Biochemist: Which surface of this Flavobacteriaceae STAS/SEC14 domain-containing protein does the minibinder cover?

Target: MIESAIKLDFGKITIIDNILIAELDEGILFDVEDNRKLLNLGNKIFKGMPYGYISNRVHSYAVNPMIYLDSSSTMNLKAIAVVSRNTVCQKNTLLEKQFYKEEDSFEVFDTLESAINWIRIKI

Starting binder: LSFDKLVELGSLIVQIEYYFLVNKDLKGALAIFKEFKVFARKYMSKKDADDLIALYDEIFEDAKAQQ

Predicted structure:
Amino acid sequence: MIESAIKLDFGKITIIDNILIAELDEGILFDVEDNRKLLNLGNKIFKGMPYGYISNRVHSYAVNPMIYLDSSSTMNLKAIAVVSRNTVCQKNTLLEKQFYKEEDSFEVFDTLESAINWIRIKI
Amino acid sequence: LSFDKLVELGSLIVQIEYYFLVNKDLKGALAIFKEFKVFARKYMSKKDADDLIALYDEIFEDAKAQQ
Repeated sequence: MIESAIKLDFGKITIIDNILIAELDEGILFDVEDNRKLLNLGNKIFKGMPYGYISNRVHSYAVNPMIYLDSSSTMNLKAIAVVSRNTVCQKNTLLEKQFYKEEDSFEVFDTLESAINWIRIKI
Repeated sequence: LSFDKLVELGSLIVQIEYYFLVNKDLKGALAIFKEFKVFARKYMSKKDADDLIALYDEIFEDAKAQQ
């Protein structure tokens, strides 16, 4: 599988198998409209088949947790992983997790590799 | 929680996170956290409010330790 990078106005997306990996830009506020673009892209790329999402938080940005209401309503999105080595970021992500419907399908990881392995089990 | 209150909750959370992670402004984040606590205690169940406030207390303690 050739790795493809997709550039959006708020970050970049990498596709690996049935996993959409996002690395969002430094200093943005990631809001509902931005997340809807990601959800629409996931539906188009995976053609409605089950997929997982990884937020690879290599940059510092803010997330409106209301985005997870739309994510929860997206039936073929089966799991969300957040990757960060920053403890403050990891704990802030636990606040975001409160807005996602499936507690066991939203997890925080130290490494991208562990997140990928976990998503493969979930989907 | 009504949808309008859920929107307000989300707004407070993203504002705290923006001040914390983007602006690197601990004082600004703490000021919004005070508003968050008033909101949470007024509109959320006691358990949910206490859980989120405790989580924020940990976040602010970790942030101070990283200074």

Structural biologist: A hydrophobic patch around target Pro65, Met66, Leu95 and Phe99, the loops carrying Leu29 and Ala62, and a polar edge at Lys91. Binder helices 1 and 3 lie across it. All structures and binding effects here are computed, not measured. Mutations are the binder's, and contact partners are the target's unless I say otherwise.

Biochemist: What about leucine 55 to glutamine, alanine 63 to arginine and glutamine 66 to aspartate?

Structural biologist: Leu55 rests on Leu94 and Leu95; the other two graze Val88. Predicted binding is weaker than for the start, our incumbent until something beats it. Gln55 keeps Leu95 and hydrogen-bonds to Gln98 but leaves Leu94, so lost hydrophobic packing may contribute.

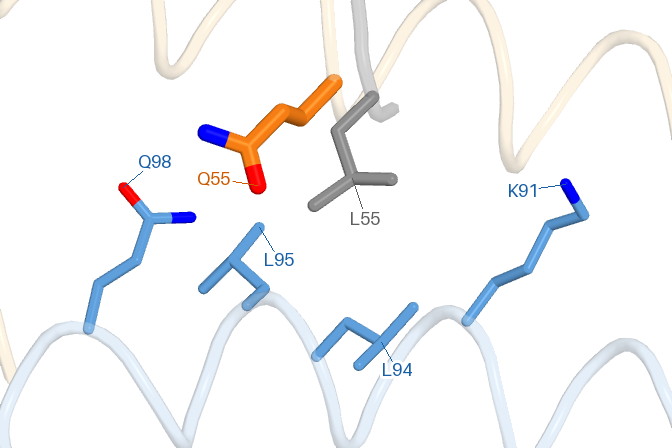
Leucine 55 to glutamine near Leu94, Leu95 and Gln98, with the old side chain gray, the new orange and target residues blue. Here and below, any dashes link polar atoms that lie close in one sampled model; the text goes by what most predictions agree on, which may be fewer bonds.

Biochemist: And valine 22 to lysine?

Structural biologist: Val22 sits against Gly27 and Tyr61. The mutant's predicted binding is far weaker. Lysine finds no lasting partner, suggesting that a long, charged chain suits these loops poorly.

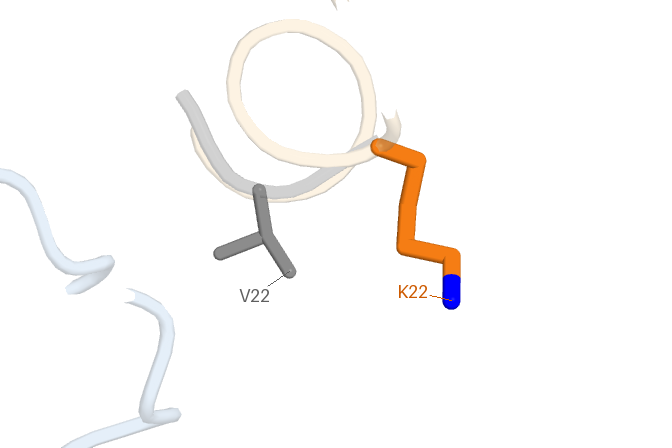
Valine 22 to lysine, with the old binder superimposed on the new pose.

Biochemist: Valine 14 to asparagine, glutamate 17 to leucine and tyrosine 18 to phenylalanine?

Structural biologist: Val14 covers Leu29 and Ala62 through Asn64, Glu17 hydrogen-bonds to the Val63 backbone, and Tyr18 meets Leu29 and Ala62. Binding is predicted to be much weaker. The binder cannot be placed reliably, so contacts cannot apportion blame.

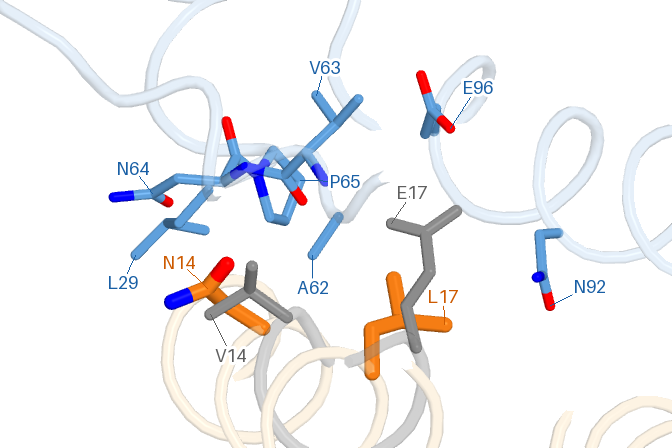
Valine 14 to asparagine and glutamate 17 to leucine, near target Leu29, Ala62 and Val63.

Biochemist: What does isoleucine 13 to tryptophan do?

Structural biologist: Ile13 nestles against Pro65 and Phe99. Modelled binding becomes far weaker, with no dependable pose. The indole is probably too bulky here.

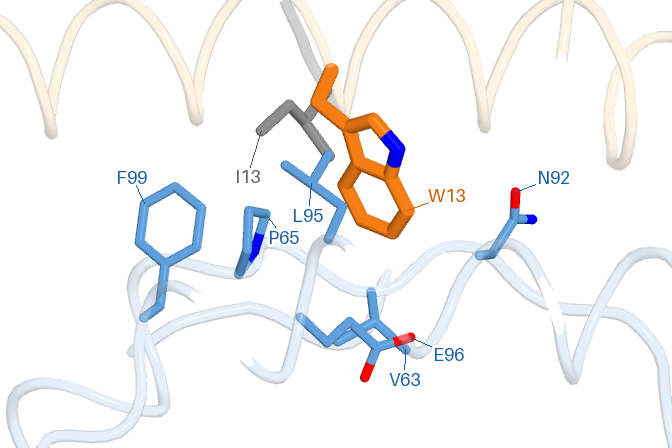
Isoleucine 13 to tryptophan, beside target Pro65, Leu95 and Phe99.

Biochemist: And valine 14 to phenylalanine?

Structural biologist: Valine touches Leu29, Ala62, Val63 and Asn64. Predicted binding is stronger, making this mutant the incumbent. The ring keeps those partners and reaches Asp31, plausibly covering the loops more fully.

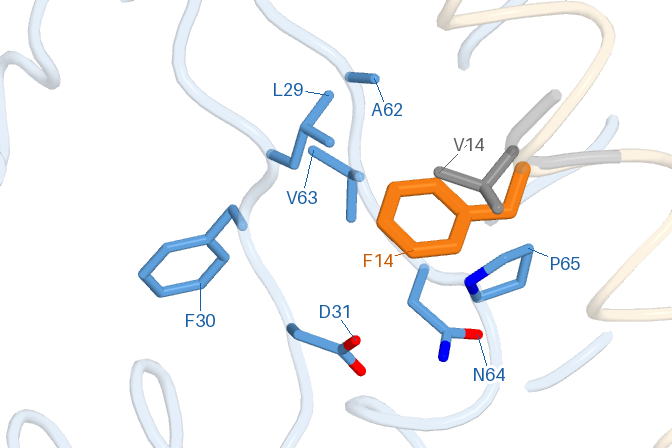
Valine 14 to phenylalanine, among target Leu29, Asp31 and Asn64.

Biochemist: Leucine 9 to lysine with lysine 24 to tyrosine?

Structural biologist: Leu9 leans on Phe99, and Lys24, in a binder loop, hydrogen-bonds to Ser60. The pair gives stronger predicted binding and is carried forward. Lys9 still meets Phe99, Tyr24 bonds to Glu26, and binder Leu21 gains a backbone hydrogen bond to Ser60. Those bonds may help, though neither mutation is isolated.

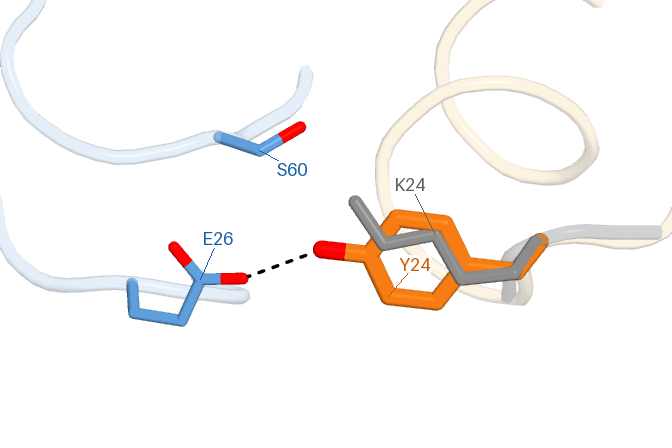
Lysine 24 to tyrosine, with target Glu26 and Ser60.

Biochemist: Phenylalanine 14 to glutamine and leucine 55 to tyrosine?

Structural biologist: Phe14 spans the target loops; Leu55 contacts Lys91, Leu94 and Leu95. Computed binding is weaker. Gln14 hydrogen-bonds to the Phe30 and Ala62 backbones, and Tyr55 to that of Lys91, but this apparently fails to repay the packing they lose on Leu29 and Leu94.

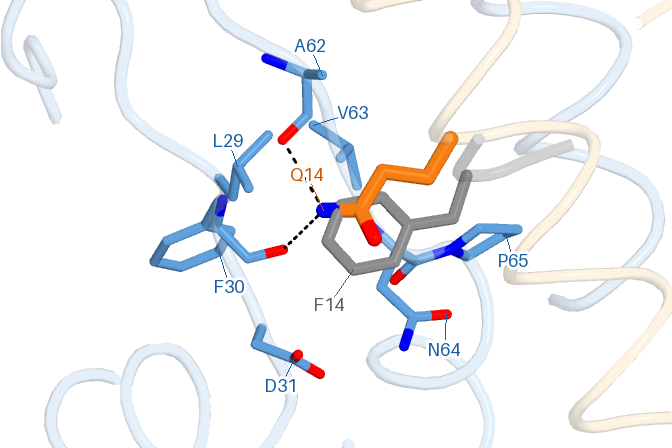
Phenylalanine 14 to glutamine, near target Leu29, Phe30 and Ala62.

Biochemist: How about valine 7 to isoleucine, glutamate 17 to histidine and tyrosine 24 to lysine?

Structural biologist: Val7 skims Met66, Glu17 bonds to Val63 and Asn92, and Tyr24 to Glu26. The prediction is much weaker binding. His17 keeps the Asn92 bond, but those to Val63 and Glu26 disappear, a likely cost.

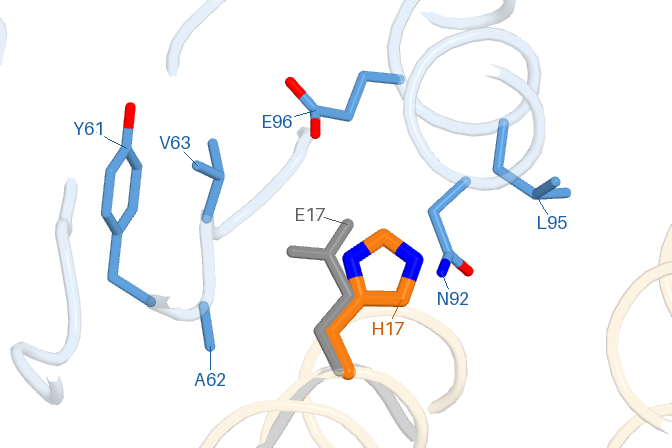
Glutamate 17 to histidine, beside target Val63 and Asn92.

Biochemist: Glutamate 17 to phenylalanine, tyrosine 24 to lysine and leucine 52 to asparagine?

Structural biologist: Glu17 and Tyr24 make those same bonds, while Leu52 lies against Leu95 and Gln98. Far weaker binding is predicted. No trustworthy pose emerges, so lost hydrogen bonding is only a suspicion.

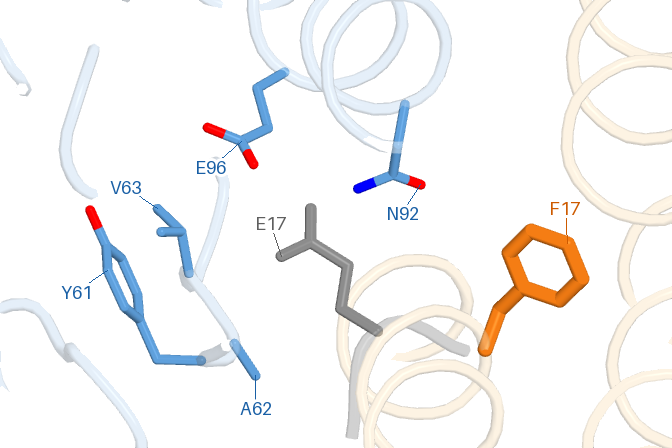
Glutamate 17 to phenylalanine, overlaid on the earlier pose near target Val63 and Asn92.

Biochemist: Isoleucine 13 to leucine plus tyrosine 56 to phenylalanine?

Structural biologist: Ile13 touches Pro65 and Phe99, and Tyr56 touches Leu95. Predicted binding is essentially unchanged, so the incumbent stays. Leu13 trades Pro65 for Leu95 and Phe56 retains Leu95; similar hydrophobic shapes seem tolerated.

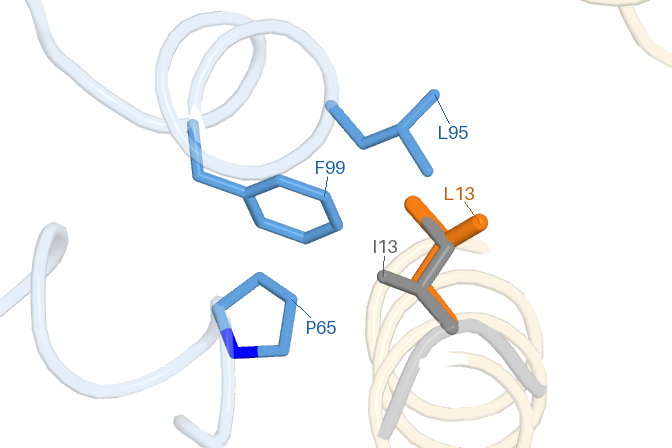
Isoleucine 13 to leucine, with target Pro65, Leu95 and Phe99.

Biochemist: Glutamate 17 to serine, leucine 55 to proline and glutamate 58 to aspartate?

Structural biologist: Glu17 bonds to Val63 and Asn92, Leu55 covers Lys91, Leu94 and Leu95, and Glu58 forms a salt bridge with Lys91. Modelled binding is much weaker. Asp58 keeps its bridge, but Ser17 loses both bonds and Pro55 hardly reaches the target. Proline may also distort helix 3.

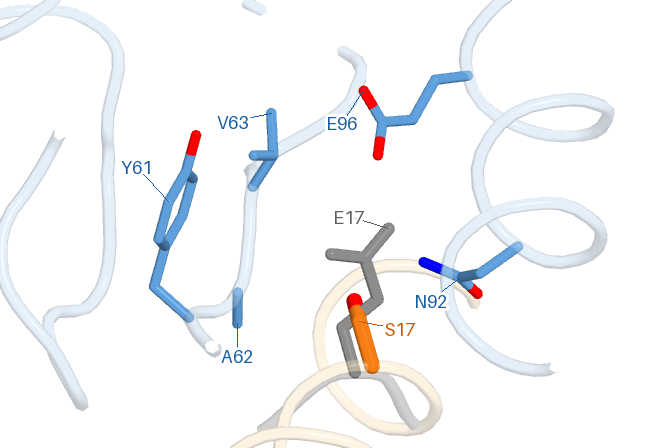
Glutamate 17 to serine, near target Ala62, Val63 and Asn92.

Biochemist: Phenylalanine 14 to valine with glutamate 17 to phenylalanine?

Structural biologist: Both original residues engage Ala62 and Val63. Predicted binding ends up far weaker, without a credible pose. Valine has already proved the less favored at 14, and phenylalanine at 17 cannot supply glutamate's hydrogen bonds.

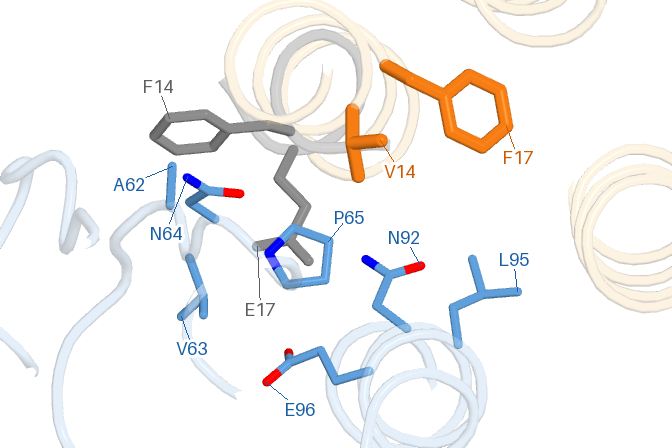
Phenylalanine 14 to valine and glutamate 17 to phenylalanine, by target Ala62, Val63 and Asn92.

Biochemist: Glutamate 17 to leucine and valine 22 to alanine?

Structural biologist: Glu17 holds Val63 and Asn92; Val22 contacts Gly27, Leu29, Tyr61 and Ala62. This mutant has much weaker computed binding. Its placement is uncertain, though losing both polar bonding and packing could explain the result.

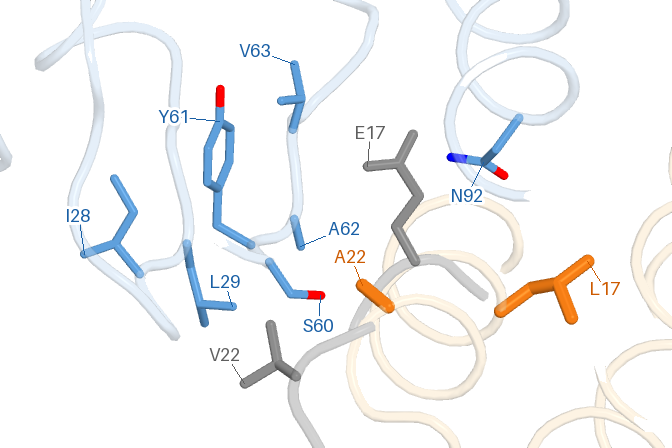
Glutamate 17 to leucine and valine 22 to alanine, overlaid on the earlier pose near target Leu29, Tyr61 and Val63.

Biochemist: And glutamate 17 to leucine alone?

Structural biologist: Besides making its hydrogen bonds, Glu17 sits near Glu96, another negative charge. Predicted binding is far weaker with leucine, which keeps no stable contact. I infer that the bonding outweighs any repulsion, perhaps because the Val63 backbone needs a polar partner once covered.

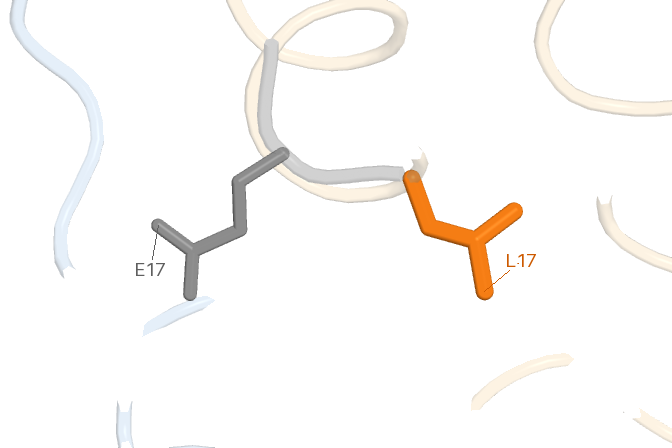
Glutamate 17 to leucine, with the old binder superimposed on the new pose.

Biochemist: Valine 7 to tyrosine, lysine 9 to serine and tyrosine 56 to histidine?

Structural biologist: Val7 brushes Met66, Lys9 lies along Phe99, and Tyr56 meets Leu95. Weaker binding is predicted. Tyr7 gains packing against Met66, but Ser9 scarcely reaches Phe99 and His56 lets go of Leu95, probably a net loss of hydrophobic cover.

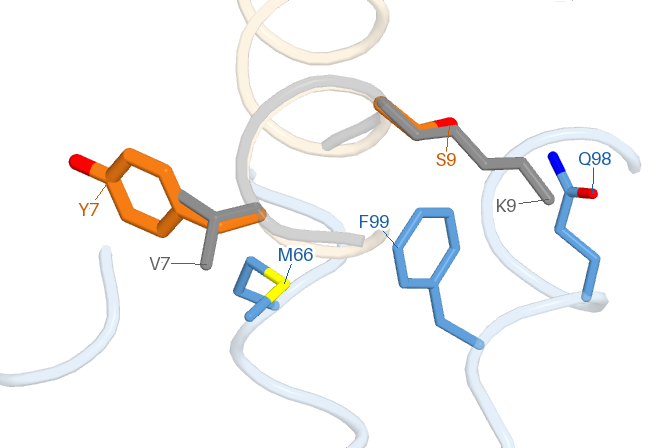
Lysine 9 to serine and valine 7 to tyrosine, with target Met66, Gln98 and Phe99.

Biochemist: Leucine 6 to methionine, glutamate 17 to phenylalanine and isoleucine 59 to serine?

Structural biologist: Leu6 touches Leu69 and Phe99, Glu17 bonds to Val63 and Asn92, and Ile59 contacts Lys91 and Asn92. Computed binding is far weaker, and the pose is unresolved. That matches every mutant lacking Glu17, although the other mutations may contribute.

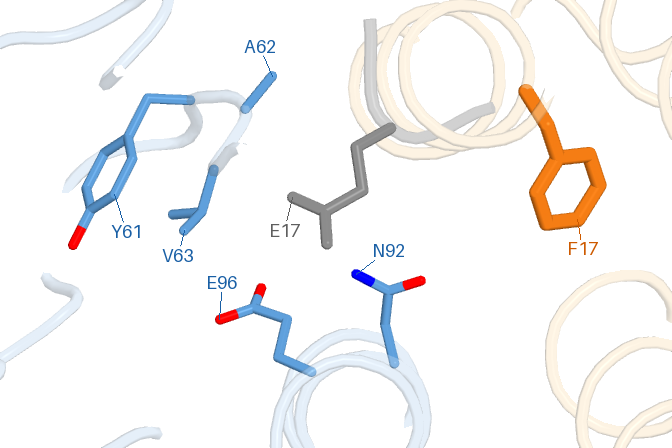
Glutamate 17 to phenylalanine, placed on the earlier pose beside target Val63, Asn92 and Glu96.

Biochemist: Leucine 6 to valine, glycine 10 to methionine and leucine 52 to glutamate?

Structural biologist: Leu6 meets Leu69 and Phe99, Gly10 only grazes Asn64, Pro65 and Phe99, and Leu52 contacts Leu95 and Gln98. Predicted binding is stronger, and this becomes the incumbent. Met10 reaches Pro65, Met66, Leu69 and Phe99, while Val6 keeps Phe99 and Glu52 keeps Leu95. Methionine plausibly fills space that glycine leaves empty, but the gain belongs to the combination.

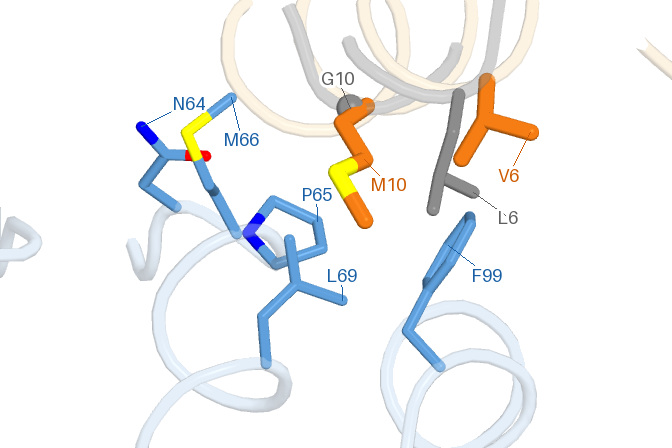
Glycine 10 to methionine and leucine 6 to valine, among target Pro65, Met66, Leu69 and Phe99.

Biochemist: Valine 7 to alanine, leucine 21 to lysine and leucine 55 to methionine?

Structural biologist: Val7 now rests on Met66, Leu21 touches Cys89 and makes its backbone bond to Ser60, and Leu55 meets Lys91 and Leu95. Modelled binding is much weaker. With no reliable pose, a buried charge at 21 is just one possible cause.

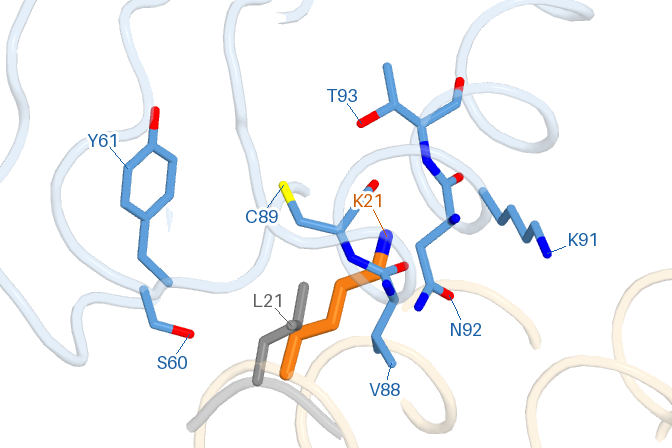
Leucine 21 to lysine, overlaid on the earlier pose near target Ser60, Cys89 and Asn92.

Biochemist: Which design comes out best overall?

Structural biologist: The incumbent carrying Val6, Lys9, Met10, Phe14, Tyr24 and Glu52, whose predicted binding is far stronger than the start's.

Final binder: LSFDKVVEKMSLIFQIEYYFLVNYDLKGALAIFKEFKVFARKYMSKKDADDEIALYDEIFEDAKAQQ

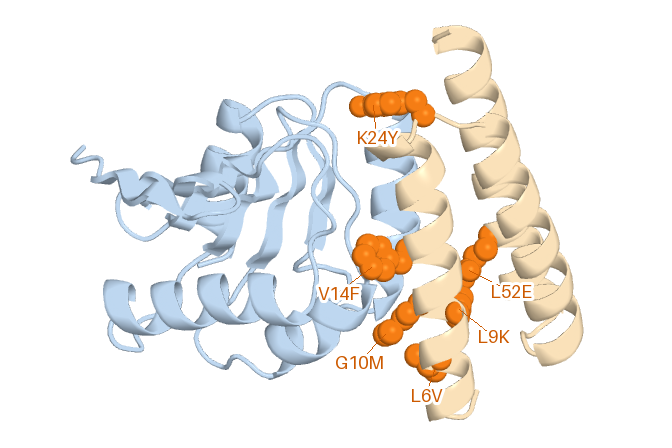
The final complex, with the target pale blue, the binder pale orange and side chains that differ from the start as orange spheres.

Biochemist: So what does this target want from a binder?

Structural biologist: On helix 1, the predictions favor glutamate at 17 for the Val63 backbone, phenylalanine at 14 over the loops, and compact hydrophobic residues at 13 and 22. Methionine at 10 on the hydrophobic patch, leucine at 21 and tyrosine at loop position 24 have support only from combined mutations. On helix 3, they favor hydrophobic side chains at 55 and 56 against Leu95, with binder Glu58 and Asp62 retained beside target Lys91. They argue against replacing Glu17, putting tryptophan at 13 or lysine at 22, and giving up packing at 14 and 55 for extra hydrogen bonds.